Antibody substitutions against a Streptomyces ricin B lectin domain-containing protein

The target was a ricin B lectin domain-containing protein from Streptomyces: MPQNLRAVPWALGIRDPVSGSTLQCAGLPGAQDTAAGKRINWDCNDEDGQPAGSGLGSPVRSDEKPWTVLFNPEGSSEVRRADVLTAWC

The starting Fv, with VH and VL each numbered sequentially, was: VH: EVQLVQSGAEVKKPGESLKISCKGSGYDILLGFIGWVRQMPGKGLEWMGIIHILVKVKRYSPSFQGQVTISADKSITTAYLQWSSLKASDTAMYYCARIPNGSEFDYWGQGTLVTVSS VL: DIVMTQTPLSSPVTLGQPASISCRSSQSLEDDDGTIGLSWLQQRPGQPPRLLIYDASNRASGVPDRFSGSGAGTDFTLKISRVEAEDVGVYYCMQIFTFPLTFGGGTKVEIK

Computed backbone of the complex, before any changes:
Amino acid sequence: MPQNLRAVPWALGIRDPVSGSTLQCAGLPGAQDTAAGKRINWDCNDEDGQPAGSGLGSPVRSDEKPWTVLFNPEGSSEVRRADVLTAWC
Amino acid sequence: EVQLVQSGAEVKKPGESLKISCKGSGYDILLGFIGWVRQMPGKGLEWMGIIHILVKVKRYSPSFQGQVTISADKSITTAYLQWSSLKASDTAMYYCARIPNGSEFDYWGQGTLVTVSS
Amino acid sequence: DIVMTQTPLSSPVTLGQPASISCRSSQSLEDDDGTIGLSWLQQRPGQPPRLLIYDASNRASGVPDRFSGSGAGTDFTLKISRVEAEDVGVYYCMQIFTFPLTFGGGTKVEIK
């Protein structure tokens, strides 16, 4: 029996590639704001619980490489690709 | 069964501080948000903000930003709403409600009546 | 901010007759995936709010089938096919499409 099990994550652990910081992100209910033409789907905190930025769109999934997600750091117009360390589905 | 149990009614004077609580049980509260809603006497519902219990990301309504603090203690599955200096206009019923991984307020606490008077 | 406008403010209804409540949003509540960020809540006298309808038309668990939601875009309707005594209360629409989350002003349903 074929199975296409792709649960949508409700939370992500990510690493900011510039700072090296580990961030925790929660999937927002009903968010329609955008950054750089992408929907803001996640709010992210650093490990001290302080706002660190936003995740944009859905993670890019891979069986062989770490997943990635677009990340907009707090207070910046910059968008960069962060590795997904953990996904909760 | 899903339950949100709020702390008891409060009678306070203007200028006093207050922290009220909302404890979740019967589901994995760490998976979703808790929202706070105000209902002034005889009035409708007003969204105050939300917090994710585990991750602690939060969003406030612009009307309440800087007026209240929303926080959580994941170890006891509890969200909090607090004022540093109450005003008489803070007299209201305050509800918490959960927003699970969906996008709706599906279960509500019983409410906490806060009365602020001289 | 999305403004949610409910009509009527008060709906006195004869027991056993239908009731219809309108909610209009200041902008579309339809998401790209076809979901609609619109919920209906019931608040009976002296009780907390209770979810009735989510995604504009889906009944929440335990909600009687006499309650139905419909609509799309900016215009939404809650219908009660046969009002019972326990349906007395205030009904709110709520959008969960974008922050800040906002409610309609409420519609009071009462028995005439």

All structures and binding outcomes here were computed predictions, not laboratory measurements.

1. The first candidate was VL F99->T, replacing a CDR-L3 ring that rested against target L28 and P29. Predicted affinity went sharply down from the starting baseline. No reliable bound arrangement emerged, possibly because threonine was too small and polar to cover these nonpolar loop residues.

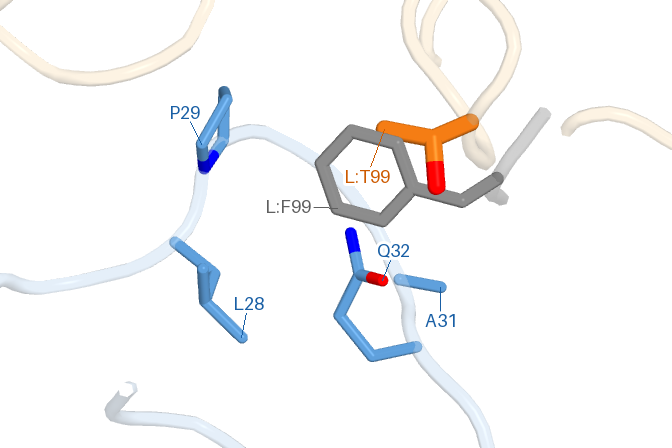
VL F99->T beside target L28, P29 and Q32, with the old side chain gray, the new one orange and the target's residues blue. Here and below, any dashes link polar atoms that lie close in one sampled model; the text goes by what most predictions agree on, which may be fewer bonds.

2. VH H52->L + N101->L changed two neighbors of target W10, one in CDR-H2 and one in CDR-H3; the histidine also met target A26. Against the baseline, this candidate likely lost heavily on binding. Its placement on the target was uncertain. Leucine has neither a flat ring nor a polar group, and either might have mattered, but the two substitutions could not be judged separately.

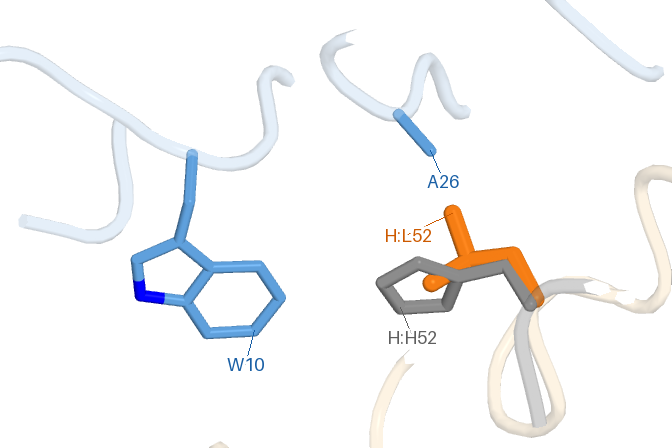
VH H52->L, overlaid on the baseline pose, beside target W10 and A26.

3. In VL G37->Y + T98->K, the CDR-L1 glycine had no consistent contact, while the CDR-L3 threonine touched target Q32 and shared a backbone hydrogen bond with target G30. The binder was predicted to be tighter and became the baseline. VL Y37 now lay against target G30, and VL K98 traded the old contacts for a salt bridge to target D33. Covering the glycine with a ring or pairing the charges could each have helped.

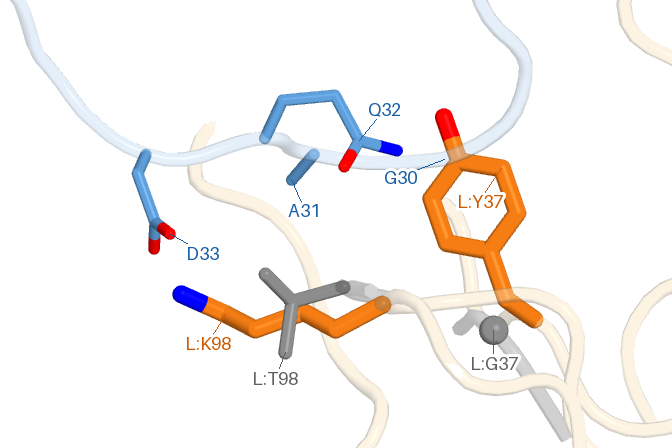
VL G37->Y + T98->K along target G30, A31, Q32 and D33.

4. Next came VH G32->R + V57->I + R59->P + N101->S. VH G32 and N101 grazed target W10; in CDR-H2, V57 sat on target D43, C44 and N45, and R59 formed a salt bridge with target D43. Introducing these substitutions greatly lowered predicted affinity, leaving no dependable pose. Proline removed the charge and may have distorted the backbone, although the other three changes could also have contributed.

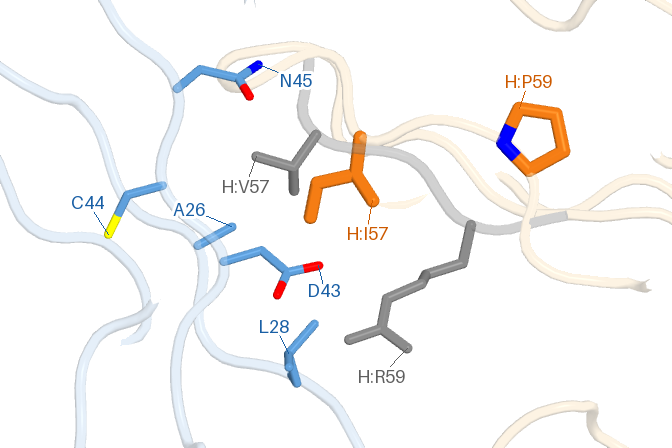
VH V57->I + R59->P, overlaid on the baseline pose, near target D43, C44 and N45.

5. This candidate combined VH L54->I + V55->T with VL F97->T + F99->G. In CDR-H2, L54 touched target W10 and W88, while V55 lay along target Q24 to A26 with a backbone hydrogen bond to target N45. VL F97 met target A31 through packing and a backbone hydrogen bond, and VL F99 covered target L28, P29 and Q32. The combination was modelled as strongly affinity-reducing. No trustworthy complex resulted. Losing the VL F99 ring was a plausible cause, given candidate 1, but was not isolated here.

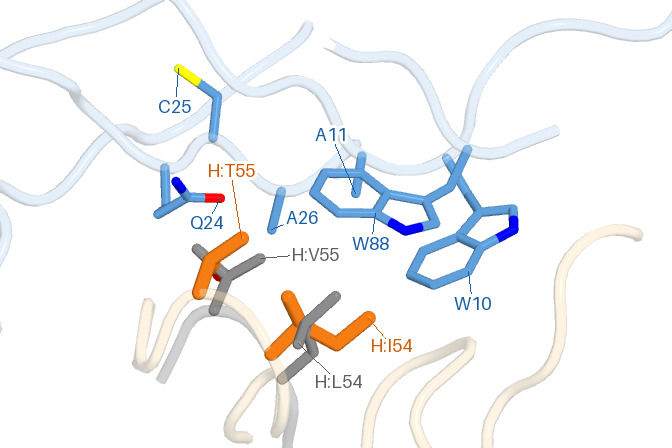
VH L54->I + V55->T near target W10, Q24, C25, A26 and W88.

6. VH L54->F alone replaced the leucine lying against target W10 and W88. It was a probable improvement in predicted binding and was carried forward. The phenylalanine kept both partners, so the gain presumably came from a broader, flatter surface against the two tryptophans.

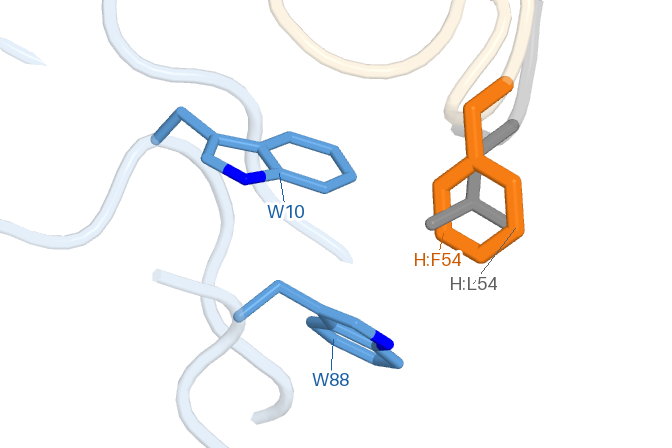
VH L54->F beside target W10 and W88.

7. VL F99->L put an aliphatic side chain where the ring contacted target L28 and P29. Predicted affinity fell steeply. The leucine touched target Q32 instead, and VH V57 picked up target A26. Hydrophobicity alone was apparently insufficient: like threonine, leucine seemed to lack the shape or reach to replace this ring.

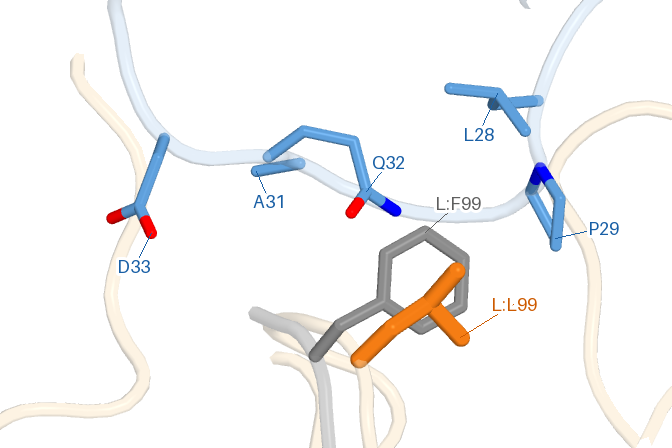
VL F99->L near target L28, P29 and Q32.

8. VH F33->Y + H52->F + G102->V came together with VL K98->E. VH F33, in CDR-H1, leaned on target L28 and P29, VH H52 met target W10 and A26, and VH G102 brushed target P29. VL K98 by now only skimmed target A31 to D33. Against the baseline, this set likely lost by a wide margin, and it could not be placed with confidence. Crowding from three larger side chains or repulsion between glutamate and target D33 might have been responsible.

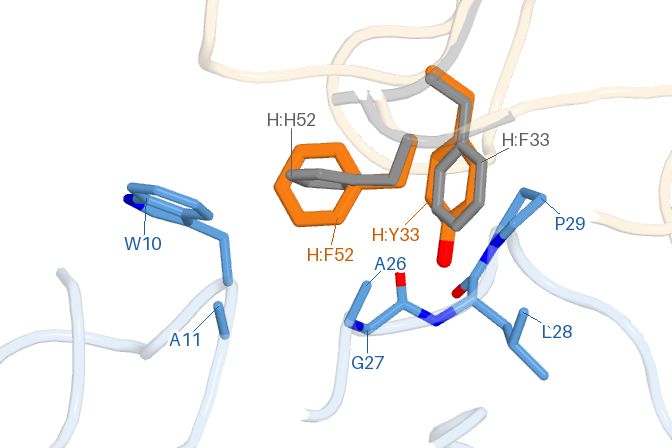
VH F33->Y + H52->F, overlaid on the baseline pose, near target W10 and A26 to P29.

9. VH H52->V changed only the histidine that contacted target W10 and A26. The binder was predicted to be much looser than the baseline, with no convincing pose. A short, branched valine probably could not fill the space occupied by the flat imidazole. This also made the histidine substitution a stronger suspect in candidate 2.

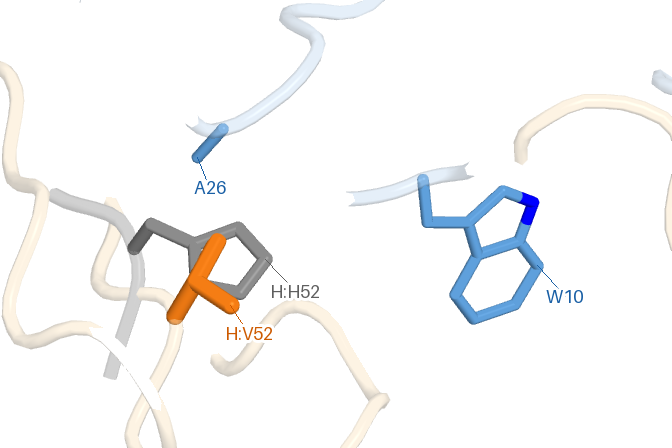
VH H52->V beside target W10 and A26.

10. In VH R59->H + VL F97->Q, the arginine had salt bridges to target D33 and D43, while the phenylalanine touched target Q32 and shared a backbone hydrogen bond with target A31. Introducing the pair lowered expected affinity. VH H59 still touched and hydrogen-bonded to target D43, but both salt bridges were gone, and VL Q97 hardly reached target A31 and Q32. Either loss could have explained the decline.

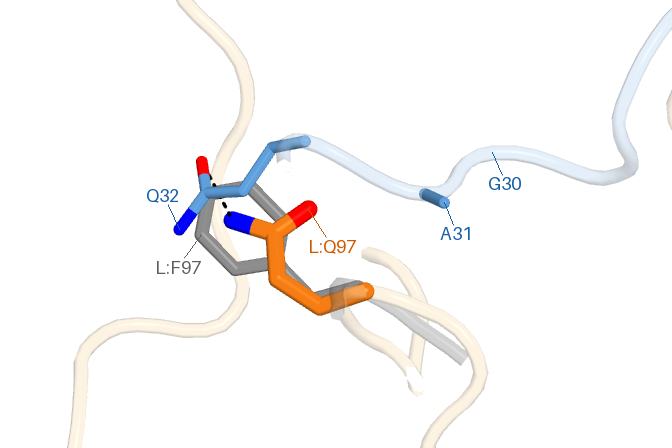
VL F97->Q beside target G30, A31 and Q32.

11. VH L31->F + R59->A replaced a CDR-H1 leucine resting on target W10 and the arginine paired with target D33 and D43. This was computed to be a strongly affinity-reducing change, and the bound geometry was unresolved. Alanine could offer the aspartates neither a charge nor a side-chain hydrogen bond, which was a reasonable explanation, though the phenylalanine's share was unknown.

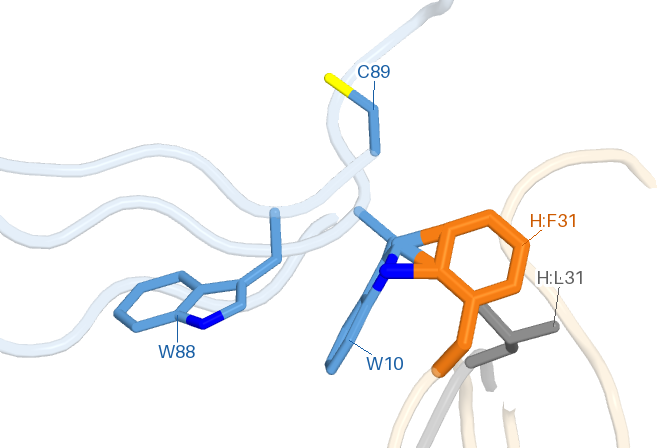
VH L31->F near target W10, W88 and C89.

12. VH V57->H + R59->Y altered the valine on the target's D43 to N45 strand and the same salt-bridging arginine. The prediction was a severe impairment, with no credible placement on the target. Two rings may have been too bulky here, and the positive charge was again removed.

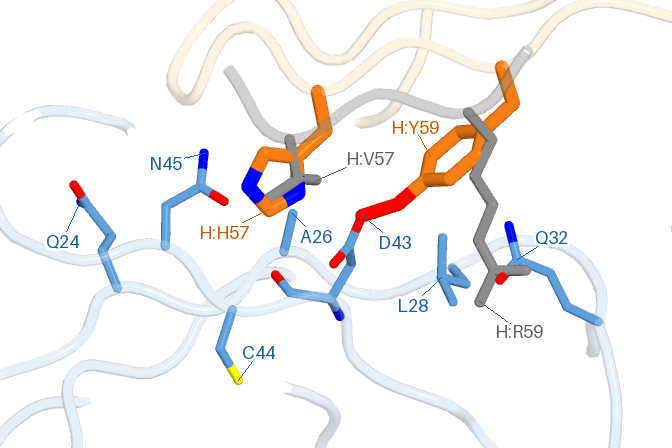
VH V57->H + R59->Y near target A26, L28 and D43 to N45.

13. VH F33->W + K56->G + G102->N was joined by VL L101->F. VH F33 contacted target L28 and P29, VH K56 and G102 only grazed target N45 and P29 respectively, and VL L101 in CDR-L3 had no stable partner. Predicted affinity went up, and all four substitutions entered the baseline. VH W33 spanned target A26 to P29 and hydrogen-bonded to the backbone of target G27, while VL F101 reached target P29. The other two positions stayed marginal. The indole's NH donor and fuller enclosure of the proline plausibly helped, but no substitution was tested alone.

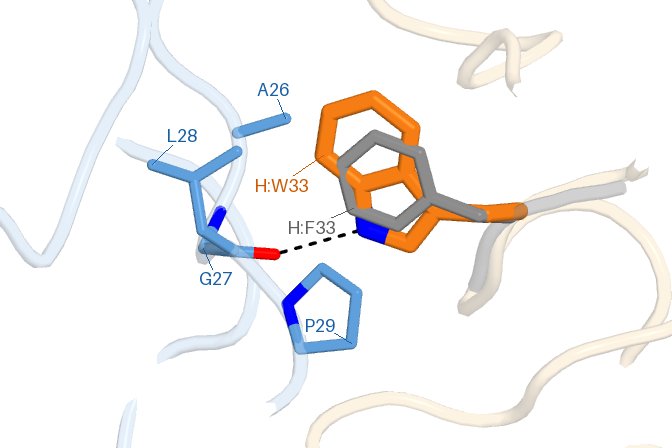
VH F33->W along target A26, G27, L28 and P29.

14. VH N101->P replaced a CDR-H3 asparagine in light contact with target P9, W10 and G27. It likely tied with the baseline on binding and was not kept. The proline made no persistent contact, suggesting that the asparagine had contributed little.

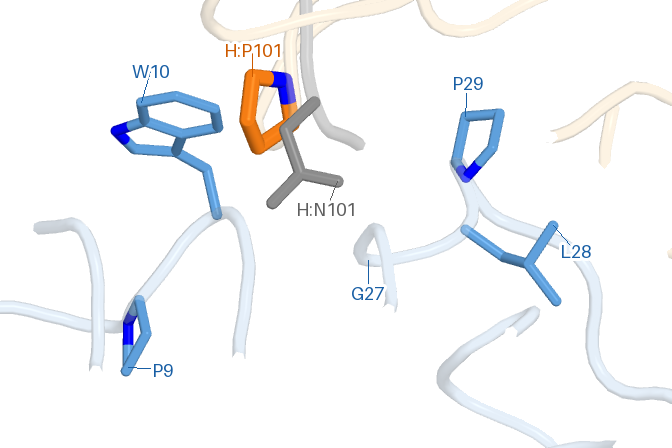
VH N101->P near target P9, W10 and G27.

15. VH I99->V shortened a CDR-H3 residue that just brushed target P29. The binder was predicted to be on par with the baseline, which stayed unchanged. The valine settled against target P29, while target Q32 gained a contact with VL K98 and a backbone hydrogen bond with VL F99. These extra contacts did not explain the tie.

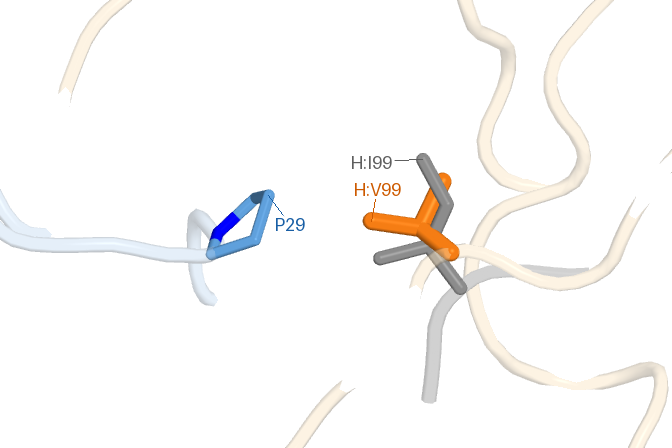
VH I99->V beside target P29.

16. VH L31->Y swapped the leucine against target W10 for an aromatic residue. Introducing it left predicted affinity about the same, so leucine was retained. The tyrosine still met target W10, VL Y37 gained target A31, and VL F99 added a backbone hydrogen bond to target Q32. The position apparently tolerated a ring, pointing toward VH R59->A as the likelier problem in candidate 11.

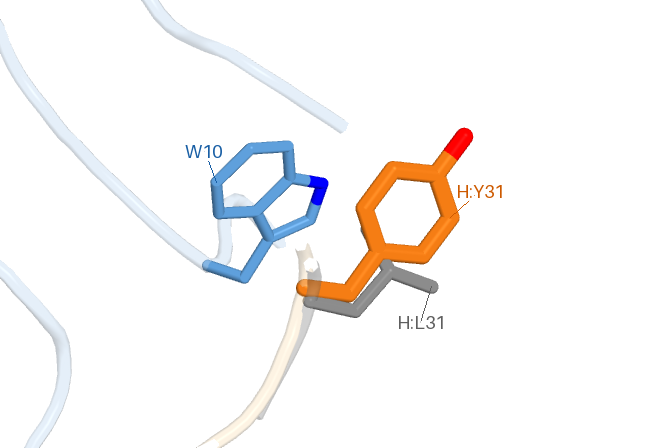
VH L31->Y beside target W10.

The best design overall was candidate 13, predicted to bind far better than the start. It carried VH F33->W + L54->F + K56->G + G102->N and VL G37->Y + T98->K + L101->F, and its interface was modelled with confidence.

Its sequence was: VH: EVQLVQSGAEVKKPGESLKISCKGSGYDILLGWIGWVRQMPGKGLEWMGIIHIFVGVKRYSPSFQGQVTISADKSITTAYLQWSSLKASDTAMYYCARIPNNSEFDYWGQGTLVTVSS VL: DIVMTQTPLSSPVTLGQPASISCRSSQSLEDDDGTIYLSWLQQRPGQPPRLLIYDASNRASGVPDRFSGSGAGTDFTLKISRVEAEDVGVYYCMQIFKFPFTFGGGTKVEIK

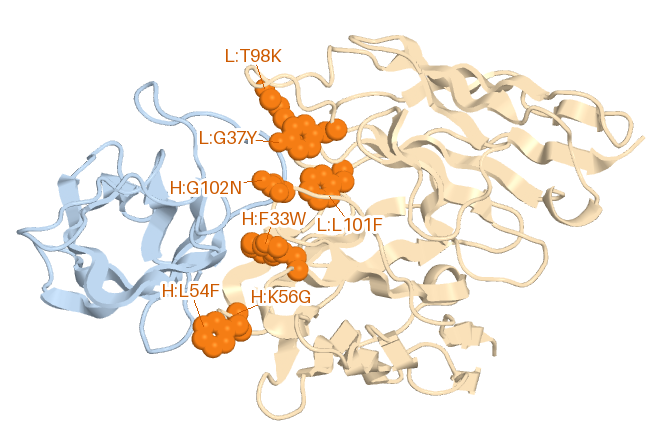
The whole final complex, with the target pale blue, the binder pale orange and side chains that differ from the start as orange spheres.

The predictions favored aromatic coverage of the target's G27 to Q32 stretch, supplied by VH W33 and VL Y37, F97, F99 and F101, with VH I50 also against target P29. Around target W10 they favored phenylalanine at VH 54 and histidine at VH 52, and accepted leucine or tyrosine at VH 31. The best design also kept compact valines at VH 55 and 57 against the target's strands, VH R59 paired with target D43, and VL D31 paired with target R39. Support for those was less direct, since the first three were changed only in combinations and the last was never varied.

The predictions most clearly disfavored replacing the rings of VL F99 or VH H52 with nonaromatic side chains, and every candidate lacking VH R59 also fared worse. VH 99 and 101 tolerated valine and proline respectively, with no predicted gain.